Reading a nanobody interface through its mutations

Our target was a TipAS antibiotic-recognition domain-containing protein from Pseudomonadota: MNDLTPDEIALIQQRRAEQAQRDAAQAFQRKAIATAHAFDDWSATTGEGLTFSTFVNTFGYQDEDGKQMYEAVKRILDAAWPQA

Our starting binder was this nanobody: EVQLVESGGGVVQPGGSLRLSCAASGFSIDSINLYWYRQAAGIERELIASIPFQREFYYVDSVKGRFTISRDNSENTMYLQMNSLRAEDTGLYYCARPRLPGESDSPSDLDGYFYWGQGTLVTVSS

The predicted pose of the binder on its target:
Amino acid sequence: MNDLTPDEIALIQQRRAEQAQRDAAQAFQRKAIATAHAFDDWSATTGEGLTFSTFVNTFGYQDEDGKQMYEAVKRILDAAWPQA
Amino acid sequence: EVQLVESGGGVVQPGGSLRLSCAASGFSIDSINLYWYRQAAGIERELIASIPFQREFYYVDSVKGRFTISRDNSENTMYLQMNSLRAEDTGLYYCARPRLPGESDSPSDLDGYFYWGQGTLVTVSS
């Protein structure tokens, strides 16, 4: 029977890890895009600009995950609406 | 009170079409942005389309050219026309209305920011 060599096992594990990273990045990006659209609508309605404080007050994201989402949303909105 | 009721889901073959409805009550659909989300099993809800009050229409890339969002203000109803359906479109479809300024809810995430309907199930299978 053909057992996998240590090198073959490492390659399989590397490819699985790379796929998991791509899947997680896509899921995070989808949520960031959705959140950016929601904030843009909120901003147009309220006149509030995007800061970490207004972002947290609007969506309630907390902790370090909230900072990561804020920065992703900020990048999306800055790219779509360059500063005037 | 705010209510959203989705309907029009069903089983359809790949390449087929469905038209989803989102009947709104307690607010006027012509004065607020409305959203369509979908949720496949084991995945968080995904924004797929929005109809703007003040901005351009949005569609996620995977549905562009196949899905069309619209509304009928006289019926206070939003629609999602879905054409050229694929197996990957299978899921529970929700319409959503954002929180307005002065509404006292304190959301803990994006899901808490919206008012949601109950969802309508779309199954695309051969």
């Amino acid at each position: 029977m053909n057992d996998l060599t240590p090198d073959e096992i490492a390659l399989i594990q590397q490819r699985r890890a790379e796929q998991a990273q791509r899947d997680a990045a896509q899921a995070f990006q989808r949520k960031a895009i959705a959140t950016a659209h929601a904030f843009d609508d909120w901003s147009a309605t309220t006149g509030e600009g995007l800061t970490f404080s207004t972002f947290v007050n609007t969506f309630g994201y907390q902790d370090e995950d909230g900072k990561q989402m804020y920065e992703a949303v900020k990048r999306i909105l800055d790219a779509a609406w360059p500063q005037a | 009170e705010v209510q959203l009721v989705e309907s029009g889901g069903g089983v359809v073959q790949p390449g087929g079409s469905l038209r989803l409805s989102c009947a709104a009550s307690g607010f006027s659909i012509d004065s607020i942005n409305l959203y369509w989300y979908r949720q496949a099993a084991g995945i968080e809800r995904e924004l797929i389309a929005s109809i703007p009050f003040q901005r351009e229409f949005y569609y996620v890339d995977s549905v562009k050219g196949r899905f069309t969002i619209s509304r009928d203000n006289s019926e206070n109803t939003m629609y999602l026309q879905m054409n050229s359906l694929r197996a990957e479109d299978t899921g529970l479809y929700y319409c959503a209305r954002p929180r307005l300024p002065g509404e006292s809810d304190s959301p803990s995430d994006l899901d808490g920011y919206f008012y949601w309907g109950q969802g309508t199930l779309v199954t695309v299978s051969s």

The site was a mostly helical surface, where the target's Ala34, Ala38, Trp42 and Phe59 offered nonpolar packing alongside charged Arg30, Lys31, Asp40 and Asp41, with Gly60 and Tyr61 in a loop. I'll number each chain sequentially, without an antibody scheme. All the structures and binding effects here were computed, and none was measured. Mutations came in pairs, so their individual roles are inferences.

Trial 1 combined Y58H and P107L, and binding-wise, the variant was predicted to be impaired. The binder's Tyr58, in CDR2, had rested against the target's His37, and Pro107, in CDR3, against the target's Thr58 and Phe59. No reliable pose emerged, so I can't say what the replacements touched.

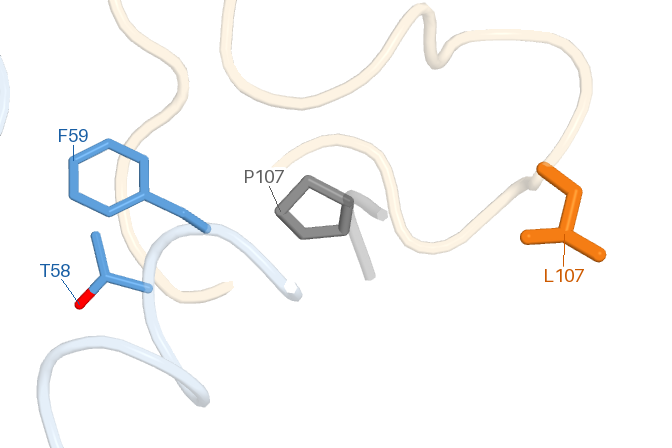
P107L beside target Thr58 and Phe59, with the old side chain gray, the new one orange and target residues blue. The close-ups each come from a single predicted structure, whose polar contacts are dashed; the description keeps to bonds found in a majority of the models.

In trial 2, N33R and P107D made the binder inferior, by prediction, to the best design so far, still the starting sequence. Asn33, in CDR1, had hydrogen-bonded to the target's Asp41. Arginine might seem a natural partner for aspartate, but it may have been too long, or a charge at 107 may have been unwelcome beside the target's Phe59.

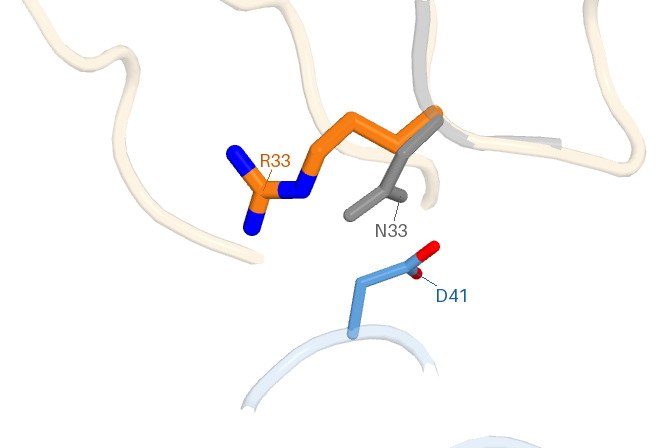
N33R with target Asp41.

Think of trial 3, N33H with P101A, as a predicted downgrade to binding. Pro101, in CDR3, had lain against the target's Trp42 and Thr45. Proline rings pack well on aromatic faces, and alanine offers less surface. Histidine may also have missed the hydrogen bond to the target's Asp41.

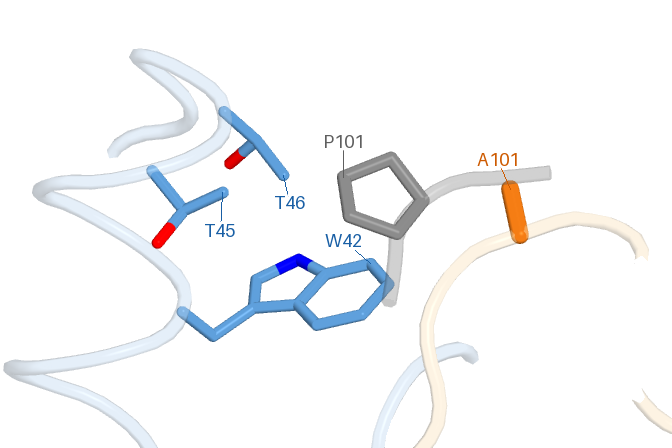
P101A with target Trp42, Thr45 and Thr46.

If I had to sum up trial 4, P98G with L110R, in a word, the prediction would be "worse". In CDR3, Pro98 had made no lasting target contact, while Leu110 had nestled against the target's Ala34, Thr35 and Phe59. Arginine probably suited that largely nonpolar patch poorly, though glycine could also have loosened the loop.

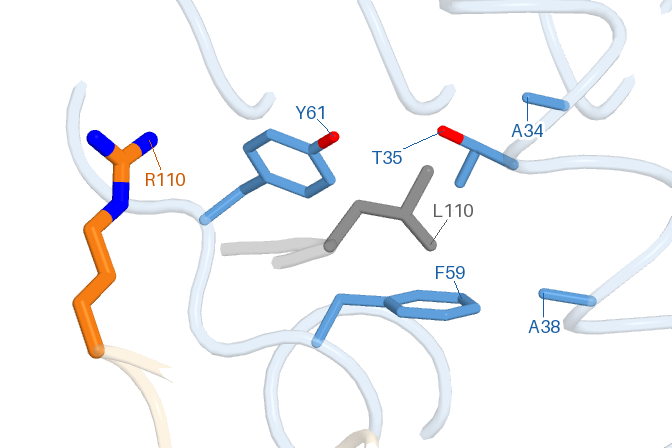
L110R among target Ala34, Thr35, Ala38, Phe59 and Tyr61.

With D109G and Y113L, in trial 5, the binder ranked below the best design so far in predicted binding. Tyr113, in CDR3, had spanned the target's Ala38, Trp42, Thr58 and Phe59, a surface leucine might struggle to cover. Asp109 had shared a backbone-to-backbone hydrogen bond with the target's Phe59. Glycine can make that bond too, but may hold the backbone less steadily.

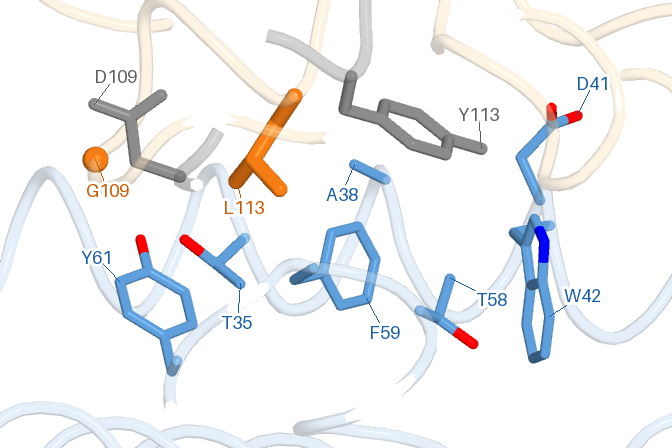
Y113L and D109G with target residues including Ala38, Trp42, Thr58 and Phe59.

As long as it carried N33Y and D109T, the binder of trial 6 was expected to underperform the best design so far. Both original residues had supplied hydrogen bonds, to the target's Asp41 and Phe59 respectively. Bulky tyrosine may have disturbed the first, or branched threonine the backbone geometry of the second.

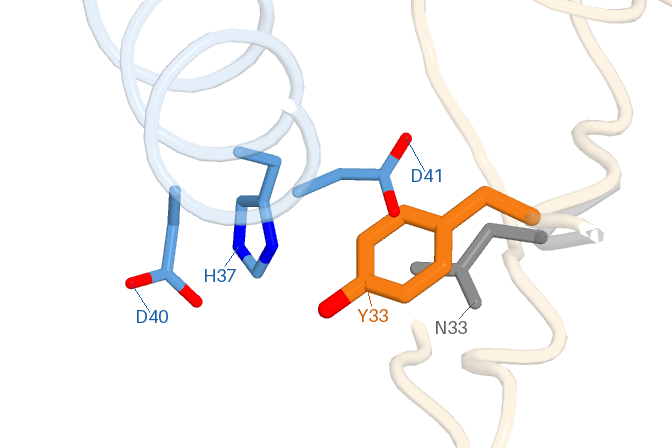
N33Y near target His37, Asp40 and Asp41.

Trial 7 brought Q54I and R99I, and modelled binding was impaired. Gln54, in CDR2, had only grazed the target's Ala44, but Arg99, in CDR3, had hydrogen-bonded to the backbone of the target's Thr58. An isoleucine side chain cannot donate a hydrogen bond, which makes R99I my likelier suspect.

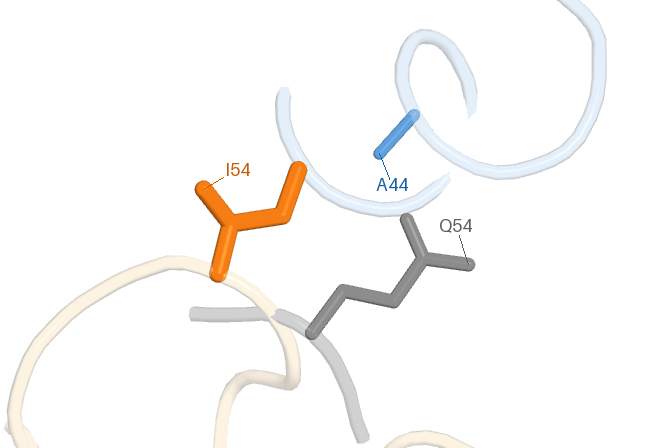
Q54I with target Ala44.

In terms of binding the target, trial 8's P101L and L110P gave a design computed to be inferior to the best so far. Exchanging these residue types altered the contacts at both the target's Trp42 and its Phe59. Both positions stayed nonpolar, which suggests that shape and backbone preference mattered too.

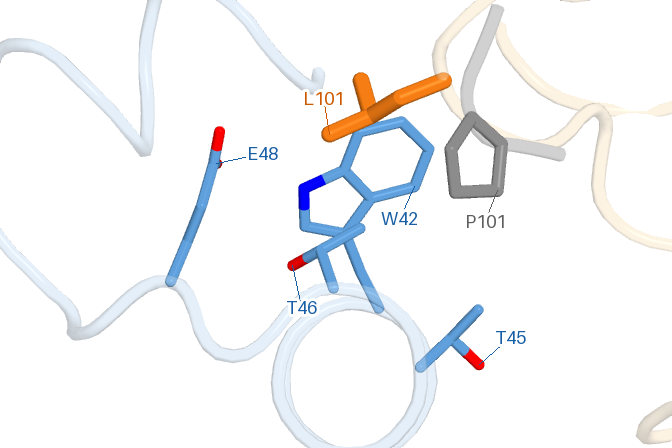
P101L near target Trp42, Thr45, Thr46 and Glu48.

You can regard Q54I with P101S, trial 9, as a downgrade to predicted binding. Gln54 had little contact to lose, whereas small, polar serine was probably a poor substitute for the proline ring against the target's Trp42. Like the preceding variants, this one could not be placed on the target with confidence, and the starting design stayed.

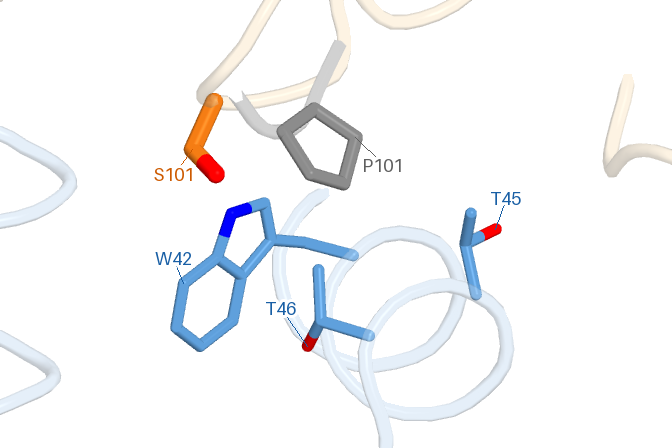
P101S with target Trp42, Thr45 and Thr46.

If I had to sum up trial 10, D105N with P107G, the prediction would be "far better". Asp105, in CDR3, had lacked a steady partner, but Asn105 hydrogen-bonded to the backbone of the target's Thr58. Gly107 merely brushed the target's Phe59 and Gly60, giving up proline's packing, while the binder's Asp109 gained a salt bridge to the target's Lys31. Asparagine's amide can donate a hydrogen bond where a carboxylate cannot, and glycine may have let the loop settle in a way that proline, leucine and aspartate did not. Both mutations were carried forward.

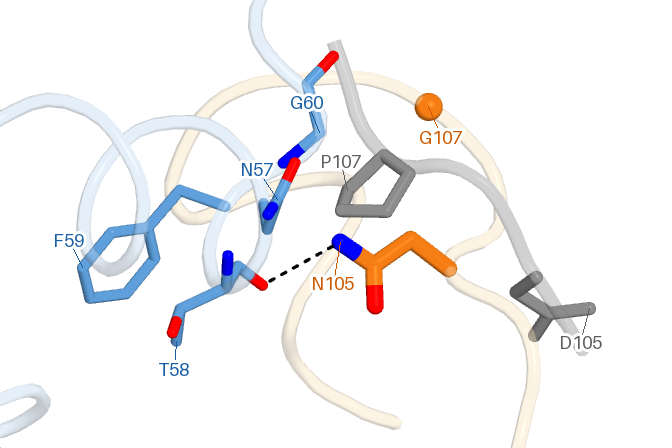
P107G and D105N with target Asn57, Thr58, Phe59 and Gly60.

With Y58F and S108T added in trial 11, the binder ranked above the best design so far in predicted binding. Phe58 lay against the target's His37 as tyrosine had, so that contact apparently needed no hydroxyl. In CDR3, Ser108 had touched the target's Tyr61, whereas Thr108 leaned on its Gly60. The binder's framework Glu46 also gained a salt bridge to the target's Arg30. That may have helped, though the contacts don't reveal which mutation brought it about. Both were kept.

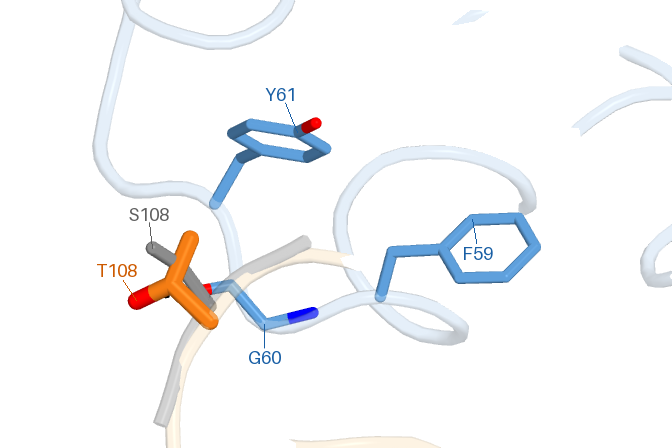
S108T with target Phe59, Gly60 and Tyr61.

Carrying F58Y and D109G, the binder of trial 12 was expected to fall far short of the best design so far. Tyrosine at 58 had already sat against the target's His37 in earlier designs, so suspicion falls mainly on D109G. Beyond its backbone bond, Asp109 by now touched the target's Tyr61 and paired with its Lys31, and glycine has no side chain for either job.

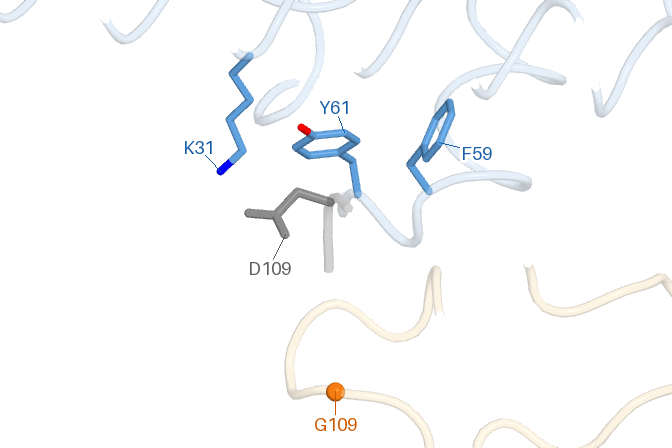
D109G with target Lys31, Phe59 and Tyr61.

Trial 13 paired P101G with Y113G, and binding-wise, the variant was predicted to be severely impaired. Both rings had packed against the target's Trp42, with Tyr113 also reaching its Ala38, Thr58 and Phe59. Two glycines presumably stripped away that packing and made CDR3 floppier.

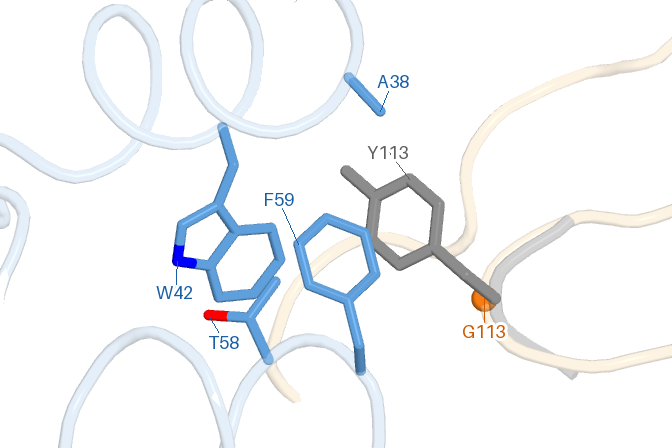
Y113G among target Ala38, Trp42, Thr58 and Phe59.

In trial 14, P101T and N105S made the binder far inferior to the best design so far in modelled binding. Threonine lacks the ring that had met the target's Trp42 and Thr45. Serine, though able to donate a hydrogen bond, may have been too short to reach the target's Thr58 backbone as Asn105 had.

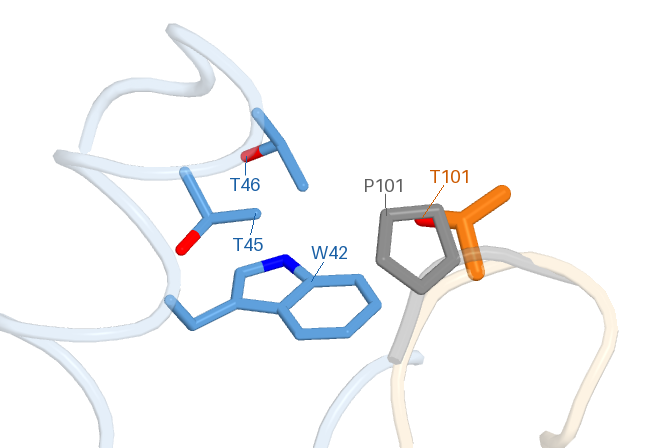
P101T with target Trp42, Thr45 and Thr46.

Think of Y35L with P101L, trial 15, as a large predicted downgrade. Tyr35, in CDR1, had hydrogen-bonded to the target's Asp41, which leucine's side chain cannot do. Leucine at 101 may again have fitted poorly against the target's Trp42. Every replacement of Pro101 accompanied a loss, although none was tested alone.

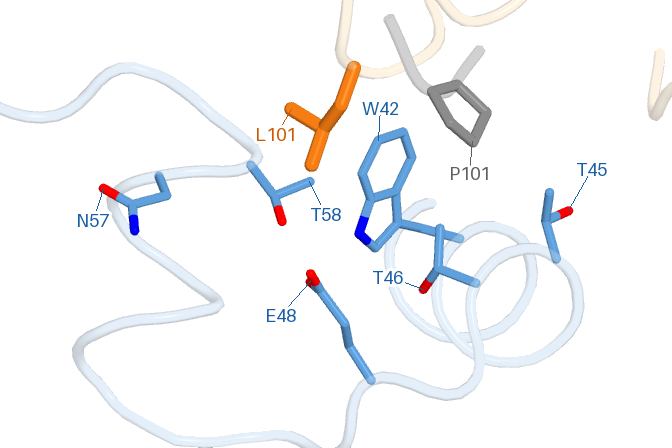
P101L with target residues including Trp42, Thr45, Thr46 and Thr58.

To sum up R99L with D109Q, trial 16, the prediction was "much worse". Arg99 had lain along the target's Trp42 while bonding to its Thr58 backbone, and leucine could at most mimic the packing. Glutamine at 109 stayed polar but lacked the charge for a salt bridge to the target's Lys31. As in trials 12 through 15, there was no trustworthy pose to check these explanations against.

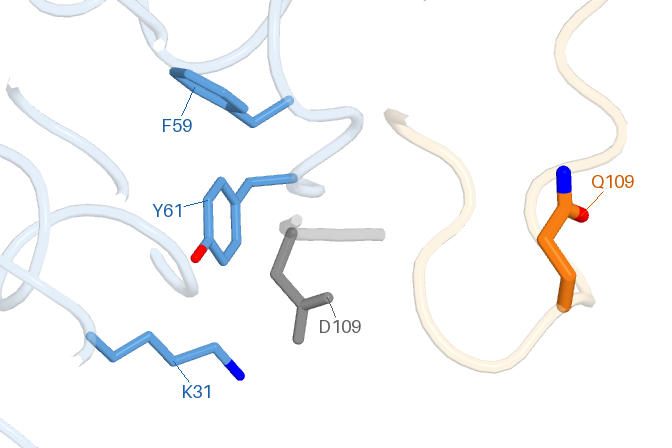
D109Q with target Lys31, Phe59 and Tyr61.

The best design overall came from trial 11 and carried Y58F, D105N, P107G and S108T. It was predicted to bind far better than the start, with moderate confidence in the modelled interface.

Here is its sequence: EVQLVESGGGVVQPGGSLRLSCAASGFSIDSINLYWYRQAAGIERELIASIPFQREFFYVDSVKGRFTISRDNSENTMYLQMNSLRAEDTGLYYCARPRLPGESNSGTDLDGYFYWGQGTLVTVSS

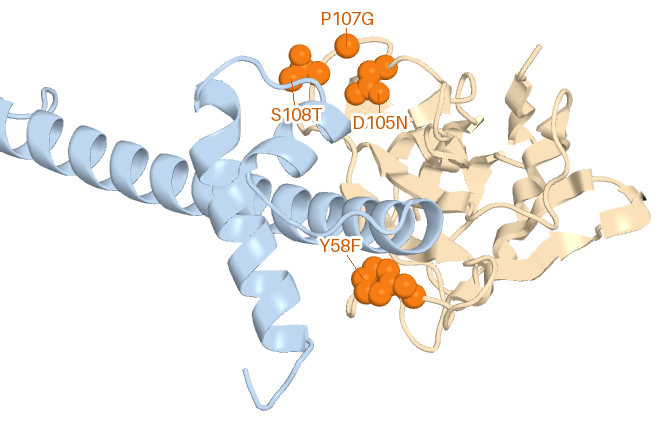
The whole final complex, with the target pale blue, the binder pale orange and side chains that differ from the start as orange spheres.

So what does this target want? The predictions favored an interface carried largely by CDR3, with a proline ring at 101 against the target's Trp42, leucine at 110 on its Ala34 and Phe59 patch, and a broad aromatic, Tyr113, spanning its Trp42 and Phe59. They favored hydrogen-bond donors, Arg99 and Asn105, facing the target's Thr58 backbone, and acidic Asp109 meeting its Lys31 and its Phe59 backbone, with glycine at 107 and threonine at 108.

Around that core, the favored binder offered polar Asn33 and Tyr35 to the target's Asp41, and nonpolar Leu47 and Phe58 to its His37. The binder's Glu44, Glu46 and Arg55, never varied, paired with the target's Lys31, Arg30 and Asp40 respectively. With the caution that every mutation had a partner, the predictions argued against replacing Pro101, shrinking Tyr113, putting charge or proline at 110, enlarging Asn33, neutralizing Asp109, or giving up the hydrogen bonds at 35, 99 and 105.